Designing a nanobody against a STAS domain-containing protein

The target is a STAS domain-containing protein, with the sequence: MVQYLNQQLVVSGKIDFENAEQQYQAGLAIIKKQQSFPLVVDLTELEHGSTLALAVLVQWLRETPKNTGLHFKNVPEKMLKIIQACHLQDDLQMI

The starting nanobody, numbered sequentially along the chain like the target, is: EVQLVESGGGVVQPGGSLRLSCVASRIDLGSEVSAWYRQTPGNQRDWLATILLFGITIYADSVKGRFTVSRDNAKNTVYLQMNSLRPEDTALYYCRDIDYDYWGQGTLVTVSS

Predicted structure:
Amino acid sequence: MVQYLNQQLVVSGKIDFENAEQQYQAGLAIIKKQQSFPLVVDLTELEHGSTLALAVLVQWLRETPKNTGLHFKNVPEKMLKIIQACHLQDDLQMI
Amino acid sequence: EVQLVESGGGVVQPGGSLRLSCVASRIDLGSEVSAWYRQTPGNQRDWLATILLFGITIYADSVKGRFTVSRDNAKNTVYLQMNSLRPEDTALYYCRDIDYDYWGQGTLVTVSS
Repeated sequence: MVQYLNQQLVVSGKIDFENAEQQYQAGLAIIKKQQSFPLVVDLTELEHGSTLALAVLVQWLRETPKNTGLHFKNVPEKMLKIIQACHLQDDLQMI
Repeated sequence: EVQLVESGGGVVQPGGSLRLSCVASRIDLGSEVSAWYRQTPGNQRDWLATILLFGITIYADSVKGRFTVSRDNAKNTVYLQMNSLRPEDTALYYCRDIDYDYWGQGTLVTVSS
């Protein structure tokens, strides 16, 4: 599930092939309504950090000014390993 | 067991182009993250490019603008288009599946002046 709460984009639950497009569009709608960046993306409740979930995060990021408008909070440890393996650690601002 | 098979290597003159292919069996590359690496004798494998789901690509600075990674899901194949080749691009080129951490056997590219 993707929600706008406390001025943050909050991601919870699992992103899978059945829901990925819907989750992407929900987050994109939130991003497109932002008047200023960066927007914090809270991953605390993301279940199962996957390469599919990572692809959704990167797609969102690339819709922001200069591809730098998102800061990622509480990135799951499994997803950190995937980010490193994909050589994305310099592209994703993690807080 | 998953197999990745690279092909398209060969001898090319400086300034030339080659397209490498990585064909997979027993895994759907359309659902996977793939990457290209190269290795010269006595050195570790150098990362070149990654292709994520949804066609998102990332490149090492050393090849950005000269190399392009792409995927054809119908052929279960990932490509590396290499343009403006230089002698320092001479290496054994590998594809890798990131999710399952499988590697191909490599295809040799020689750029001779």

All structures and binding effects described here are computed predictions, not measurements.

(1) The first round makes the edit I58T in the binder's CDR2, which is predicted to be beneficial. Threonine keeps the contact that isoleucine makes with target L88. Elsewhere, the binder's framework residue Y37 gains packing and a hydrogen bond with target H87. The smaller, more polar side chain may let the binder settle closer to H87, although the contacts at position 58 do not themselves explain the gain. The edit is carried forward.

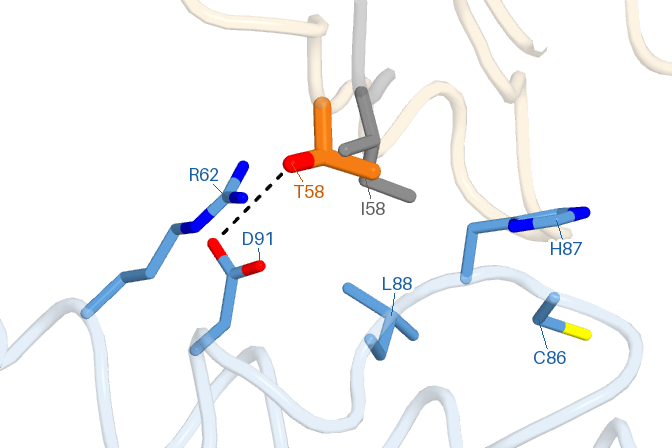
Binder edit I58T near target R62, C86, H87, L88 and D91, with the old side chain in gray, the new one in orange and target residues in blue. In every panel, a dashed line is a polar contact in that particular model; the description keeps to bonds found in a majority of the models.

(2) The CDR1 pair S31Y/E32S is predicted to be advantageous. Binder S31 has no stable contact with the target, whereas Y31 lies against F17, an aromatic residue in a target loop. Position 32 makes no lasting contact as either glutamate or serine. Covering F17 is a plausible source of the gain, but the two edits arrive together and neither can be credited alone. Both are kept.

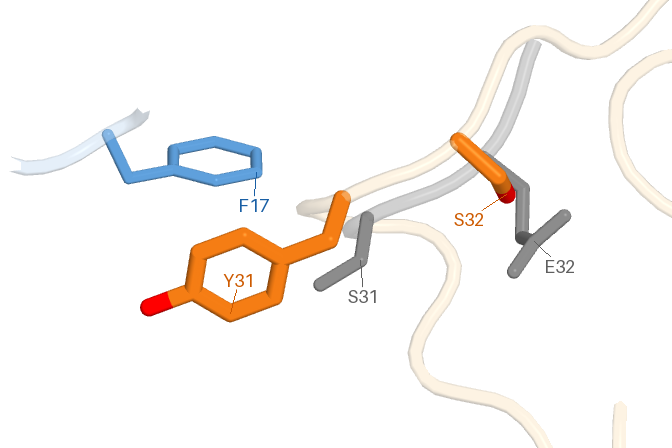
Binder edits S31Y/E32S, shown with target F17.

(3) In CDR2, F54S/T57Q is predicted to be strongly deleterious. Binder F54 spreads across L52, A55 and Q59 of a target helix, and serine reaches only Q59. The backbone hydrogen bond from binder position 57 to target R62 gives way to a glancing contact. Binder I56 also loses target A55, and binder T58 loses a hydrogen bond that it makes to target D91 in the best design so far. The loop appears to loosen, though either edit could be responsible, and both are discarded.

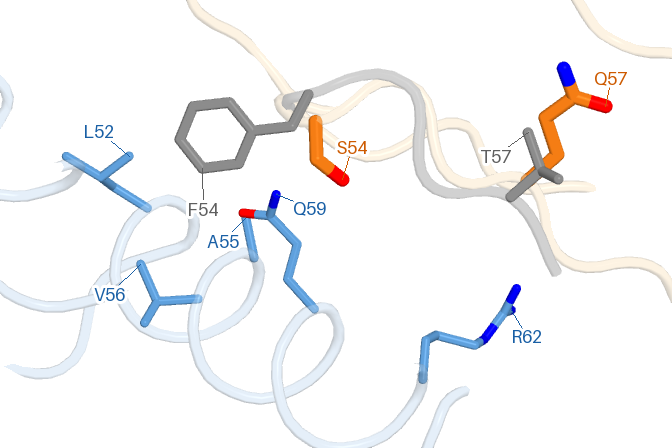
Binder edits F54S/T57Q beside target L52, A55, V56, Q59 and R62.

(4) T50M, in CDR2, is predicted to be severely damaging. Binder T50 rests on target C86 and hydrogen-bonds to its backbone. Methionine preserves the packing but has no hydroxyl to supply the bond. Binder L52 trades target V58 and C86 for target L54, and binder Y37 stops packing on target H87. These shifts suggest that threonine helps to position the surrounding residues, and T50 stays.

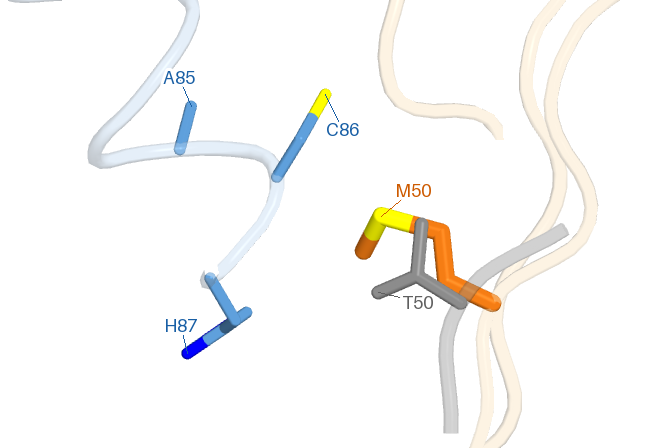
Binder edit T50M with target A85, C86 and H87.

(5) At the same position, T50A is predicted to be highly deleterious. Alanine only grazes target C86 and cannot form the hydrogen bond. Binder W47 picks up C86, but binder Y37 loses target H87 altogether, and binder L52 again moves from target V58 to target L54. Since a smaller and a larger side chain both fare badly, the missing hydroxyl is a likelier common cause than bulk. The edit is rejected.

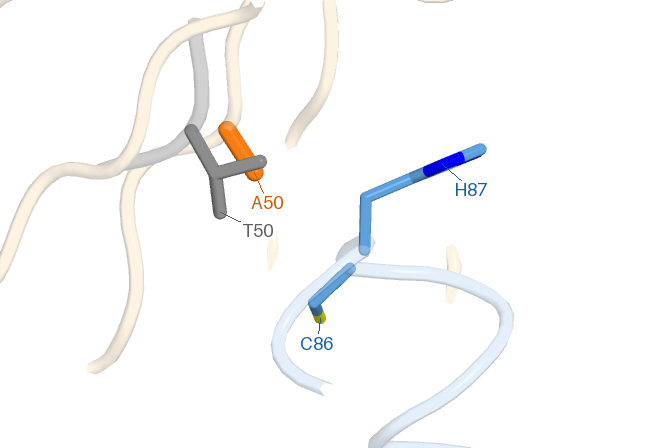
Binder edit T50A with target C86 and H87.

(6) The CDR3 edits I98F/D99H are predicted to be very damaging. In the best design so far, binder I98 touches target A85, while binder D99 packs against target T51 and hydrogen-bonds to it. The variant yields no reliable bound structure, so its contacts cannot be read. Two rings may be hard to fit beside these small target residues, but their effects cannot be separated. Neither edit is retained.

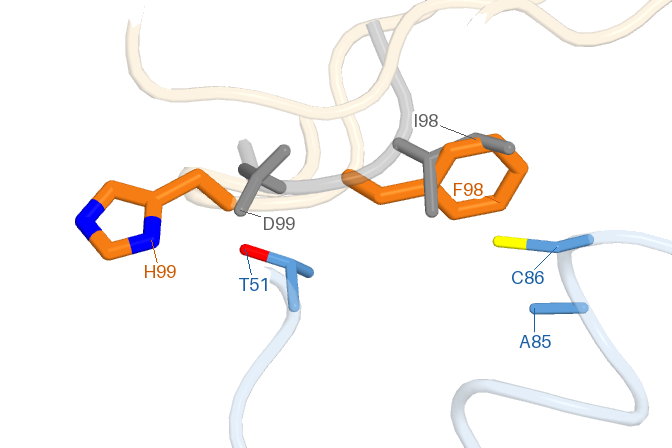
Binder edits I98F/D99H, with target T51, A85 and C86.

(7) I56Y, in CDR2, is predicted to be beneficial. Binder I56 lies on target A55, V58, Q59 and R62. Tyrosine gives up A55 and Q59, keeps V58 and R62, and extends to target L88 and D91, forming a hydrogen bond with the latter. A ring tipped with a hydroxyl seems well matched to this patch, where nonpolar side chains border an acidic one. The gain comes despite the loss of binder Y37's packing on target H87 and of binder T57's backbone bond to R62. Y56 joins the best design so far.

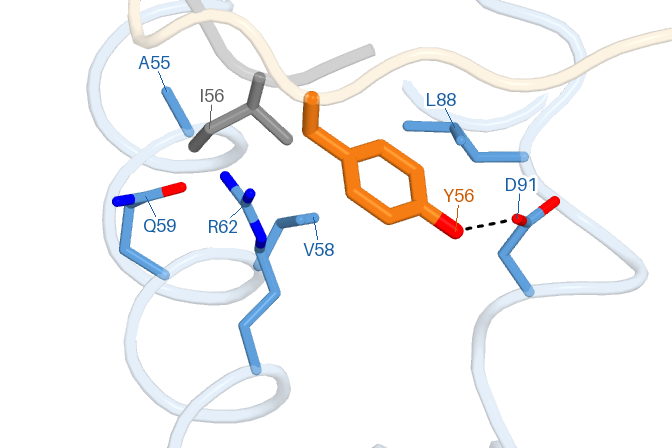
Binder edit I56Y among target A55, V58, Q59, R62, L88 and D91.

(8) The CDR2 edit L52W is predicted to be strongly deleterious. Binder L52 sits against a hydrophobic cluster of target V58, C86 and L88. With tryptophan there, the complex cannot be modelled with confidence. The indole is probably too large for a space that leucine already fills, and leucine is retained.

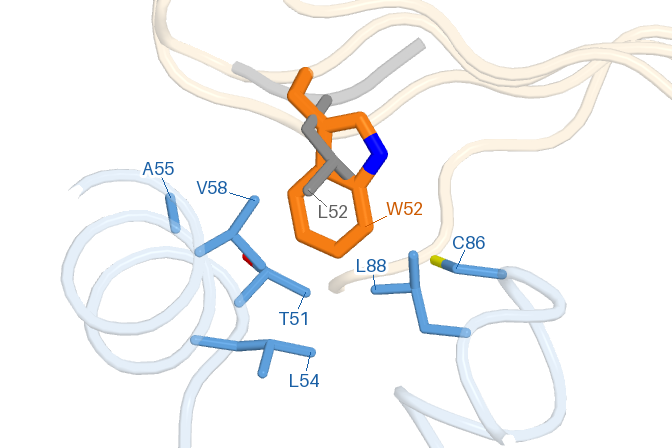
Binder edit L52W with target T51, L54, A55, V58, C86 and L88.

(9) Also in CDR2, L52Y/G55I is predicted to be severely damaging. The pair puts a ring in place of the same leucine and adds a branched side chain at binder G55, which only brushes target R62. Again, no dependable binding arrangement emerges. Crowding at position 52 would agree with the previous round, but removing glycine could also strain the loop. Both edits are dropped.

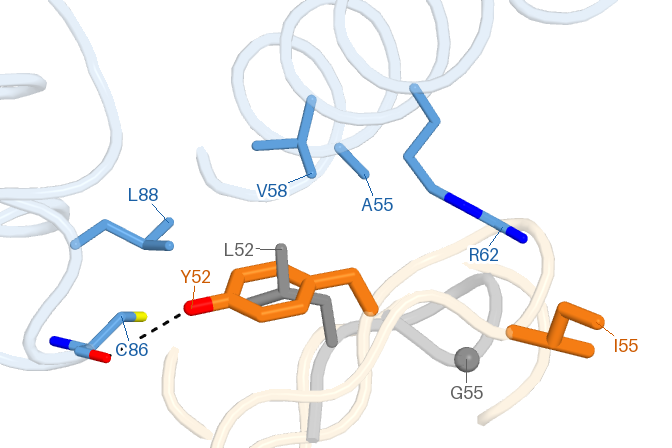
Binder edits L52Y/G55I with target A55, V58, R62, C86 and L88.

(10) F54N, a single edit in CDR2, is predicted to be deleterious. Asparagine touches target A55 and hydrogen-bonds to its backbone, but abandons the contacts that phenylalanine makes with target L52 and Q59. Binder Y56 also stops packing on target D91, and binder T58 loses its bond to that residue. A new polar bond apparently cannot replace broad aromatic coverage of the helix, so F54 remains.

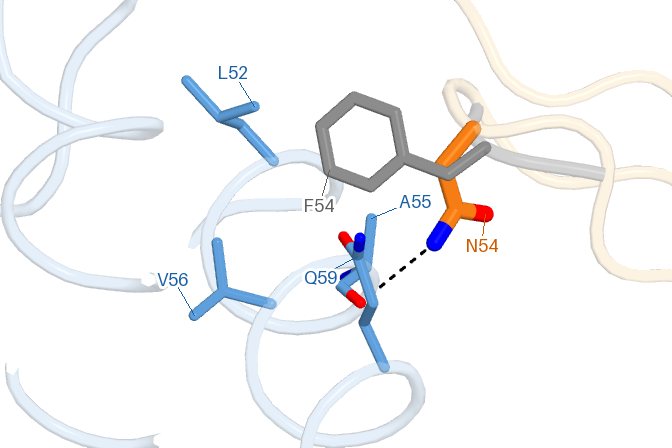
Binder edit F54N beside target L52, A55, V56 and Q59.

(11) Combining Y31S in CDR1 with L53T in CDR2 is predicted to be highly damaging. Serine at position 31 still touches target F17 in this variant. Binder L53, however, spans target F17, T51 and L52, whereas threonine leaves them all and makes only marginal contact with target A55. The bond between binder Y37 and target H87 disappears too. The contacts point toward the loss of leucine, although no round tests L53T alone. The pair is set aside.

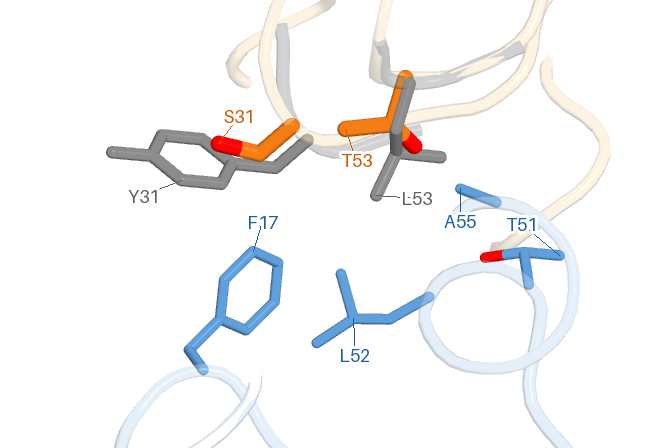
Binder edits Y31S/L53T with target F17, T51, L52 and A55.

(12) Y31M, in CDR1, is predicted to be neutral. Methionine lies against target F17 just as tyrosine does, which suggests that a sizeable nonpolar surface is enough here, without a ring or hydroxyl. As the edit offers no clear gain, Y31 is kept.

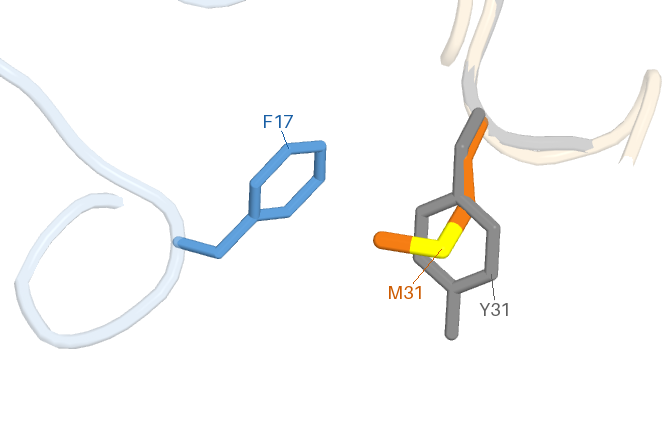
Binder edit Y31M, shown with target F17.

(13) T58I, which restores the starting residue in CDR2, is predicted to be deleterious. Isoleucine still meets target L88 but cannot make threonine's hydrogen bond to target D91. Binder F54 gains target V56, yet binder V33 loses target C86, binder Y56 loses target L88, and binder Y37 no longer bonds to target H87. As in the first round, threonine goes with the Y37 bond, which supports a role in seating the binder. T58 stays in place.

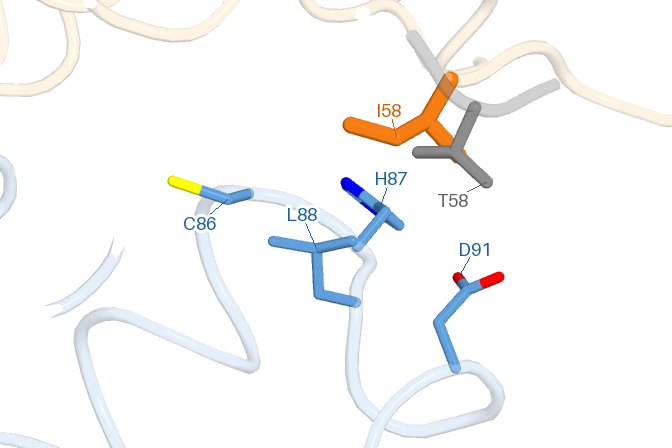
Binder edit T58I near target C86, H87, L88 and D91.

(14) The CDR2 edit Y56K is predicted to be strongly damaging. Of tyrosine's packing, lysine preserves only that with target V58, and it places a positive charge near the likewise positive target R62. The binder loses its Y56 and T58 hydrogen bonds to target D91, its Y37 bond to target H87 and its V33 contact with target C86. Charge repulsion probably compounds the loss of the ring, and the edit is rejected.

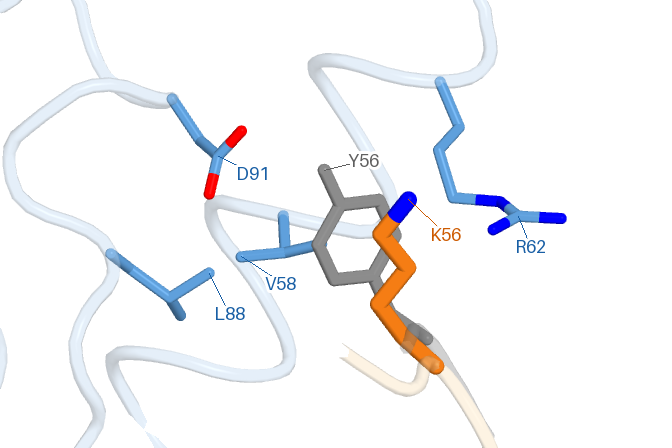
Binder edit Y56K with target V58, R62, L88 and D91.

(15) In CDR3, D99E is predicted to be deleterious. Glutamate retains both the packing and the hydrogen bond with target T51, and binder I98 even gains target C86. The contacts therefore do not explain the decline, though the longer, more flexible side chain may cost more to hold in place. D99 is kept.

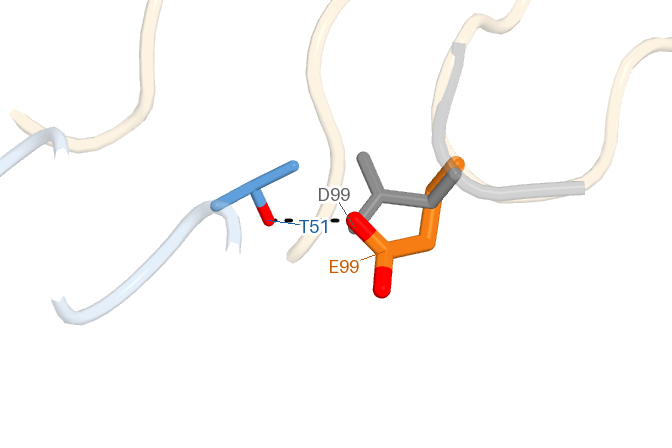
Binder edit D99E beside target T51.

(16) Y56W, in CDR2, is predicted to be damaging. Tryptophan still covers target V58 and R62 and reaches target N67, but it loses target L88 and D91, including the hydrogen bond. With the isoleucine and lysine results, this suggests that tyrosine's advantage lies in reaching both L88 and D91, more than in size or aromaticity alone. Tyrosine is retained.

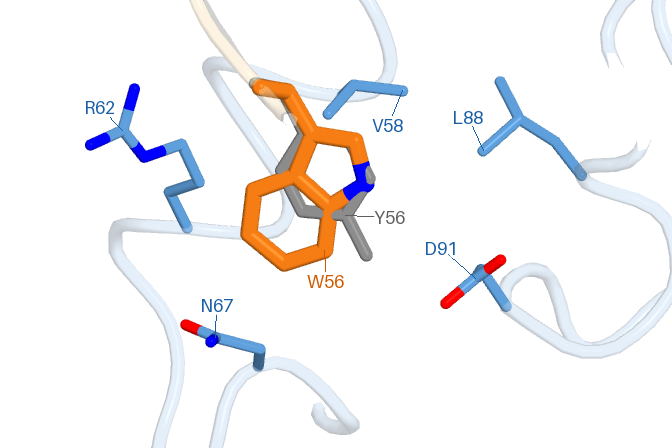
Binder edit Y56W with target V58, R62, N67, L88 and D91.

(17) The CDR2 edit T50E is predicted to be severely deleterious. Glutamate touches target C86 without reproducing threonine's bond to its backbone. Binder L52 loses target V58 and C86, and binder Y37 loses its bond to target H87. Polarity alone seems insufficient: like methionine and alanine, glutamate lacks the short, hydroxyl-bearing side chain that suits this site. The edit is discarded.

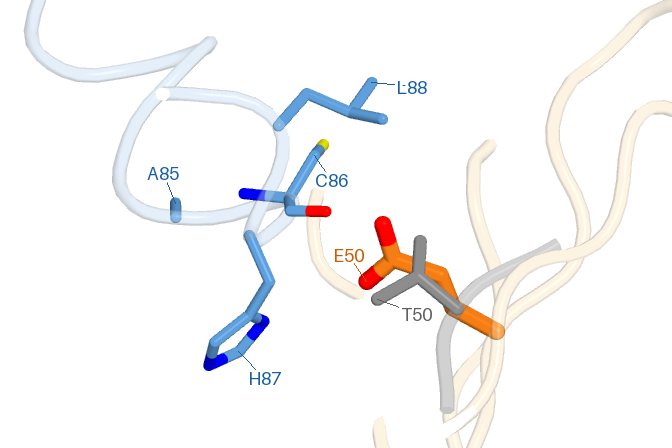
Binder edit T50E with target A85, C86, H87 and L88.

The best design overall is the one from round 7, which carries S31Y/E32S/I56Y/I58T. It is predicted to bind far better than the starting nanobody, and its interface is modelled with confidence.

Its sequence is: EVQLVESGGGVVQPGGSLRLSCVASRIDLGYSVSAWYRQTPGNQRDWLATILLFGYTTYADSVKGRFTVSRDNAKNTVYLQMNSLRPEDTALYYCRDIDYDYWGQGTLVTVSS

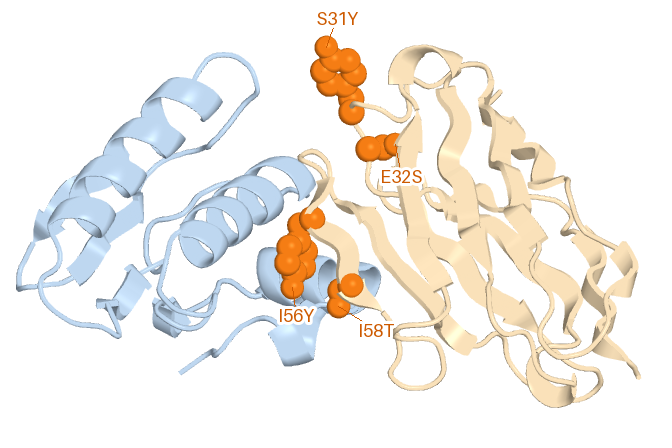
The whole final complex, with the target in pale blue, the binder in pale orange and the side chains that differ from the start as orange spheres.

Against this target, the predictions favor an interface carried mainly by the binder's CDR2. They favor threonine at position 50 to bond with the backbone of target C86, and a compact leucine at 52 against target V58, C86 and L88. Phenylalanine at 54, and probably leucine at 53, supply hydrophobic cover for the helix around target L52. Tyrosine at 56 and threonine at 58 each combine packing on target L88 with a hydrogen bond to target D91.

Outside CDR2, tyrosine or methionine at binder position 31 suits target F17, and aspartate is preferred to glutamate at 99, opposite target T51. Binder Y37 and W47 meet target H87, V33 meets target T51 and C86, and I98 meets target A85, although none of these binder residues is edited alone. The predictions argue against losing the hydroxyl at 50, 56 or 58, placing large rings at 52, putting small polar residues at 54, or bringing a positive charge close to target R62.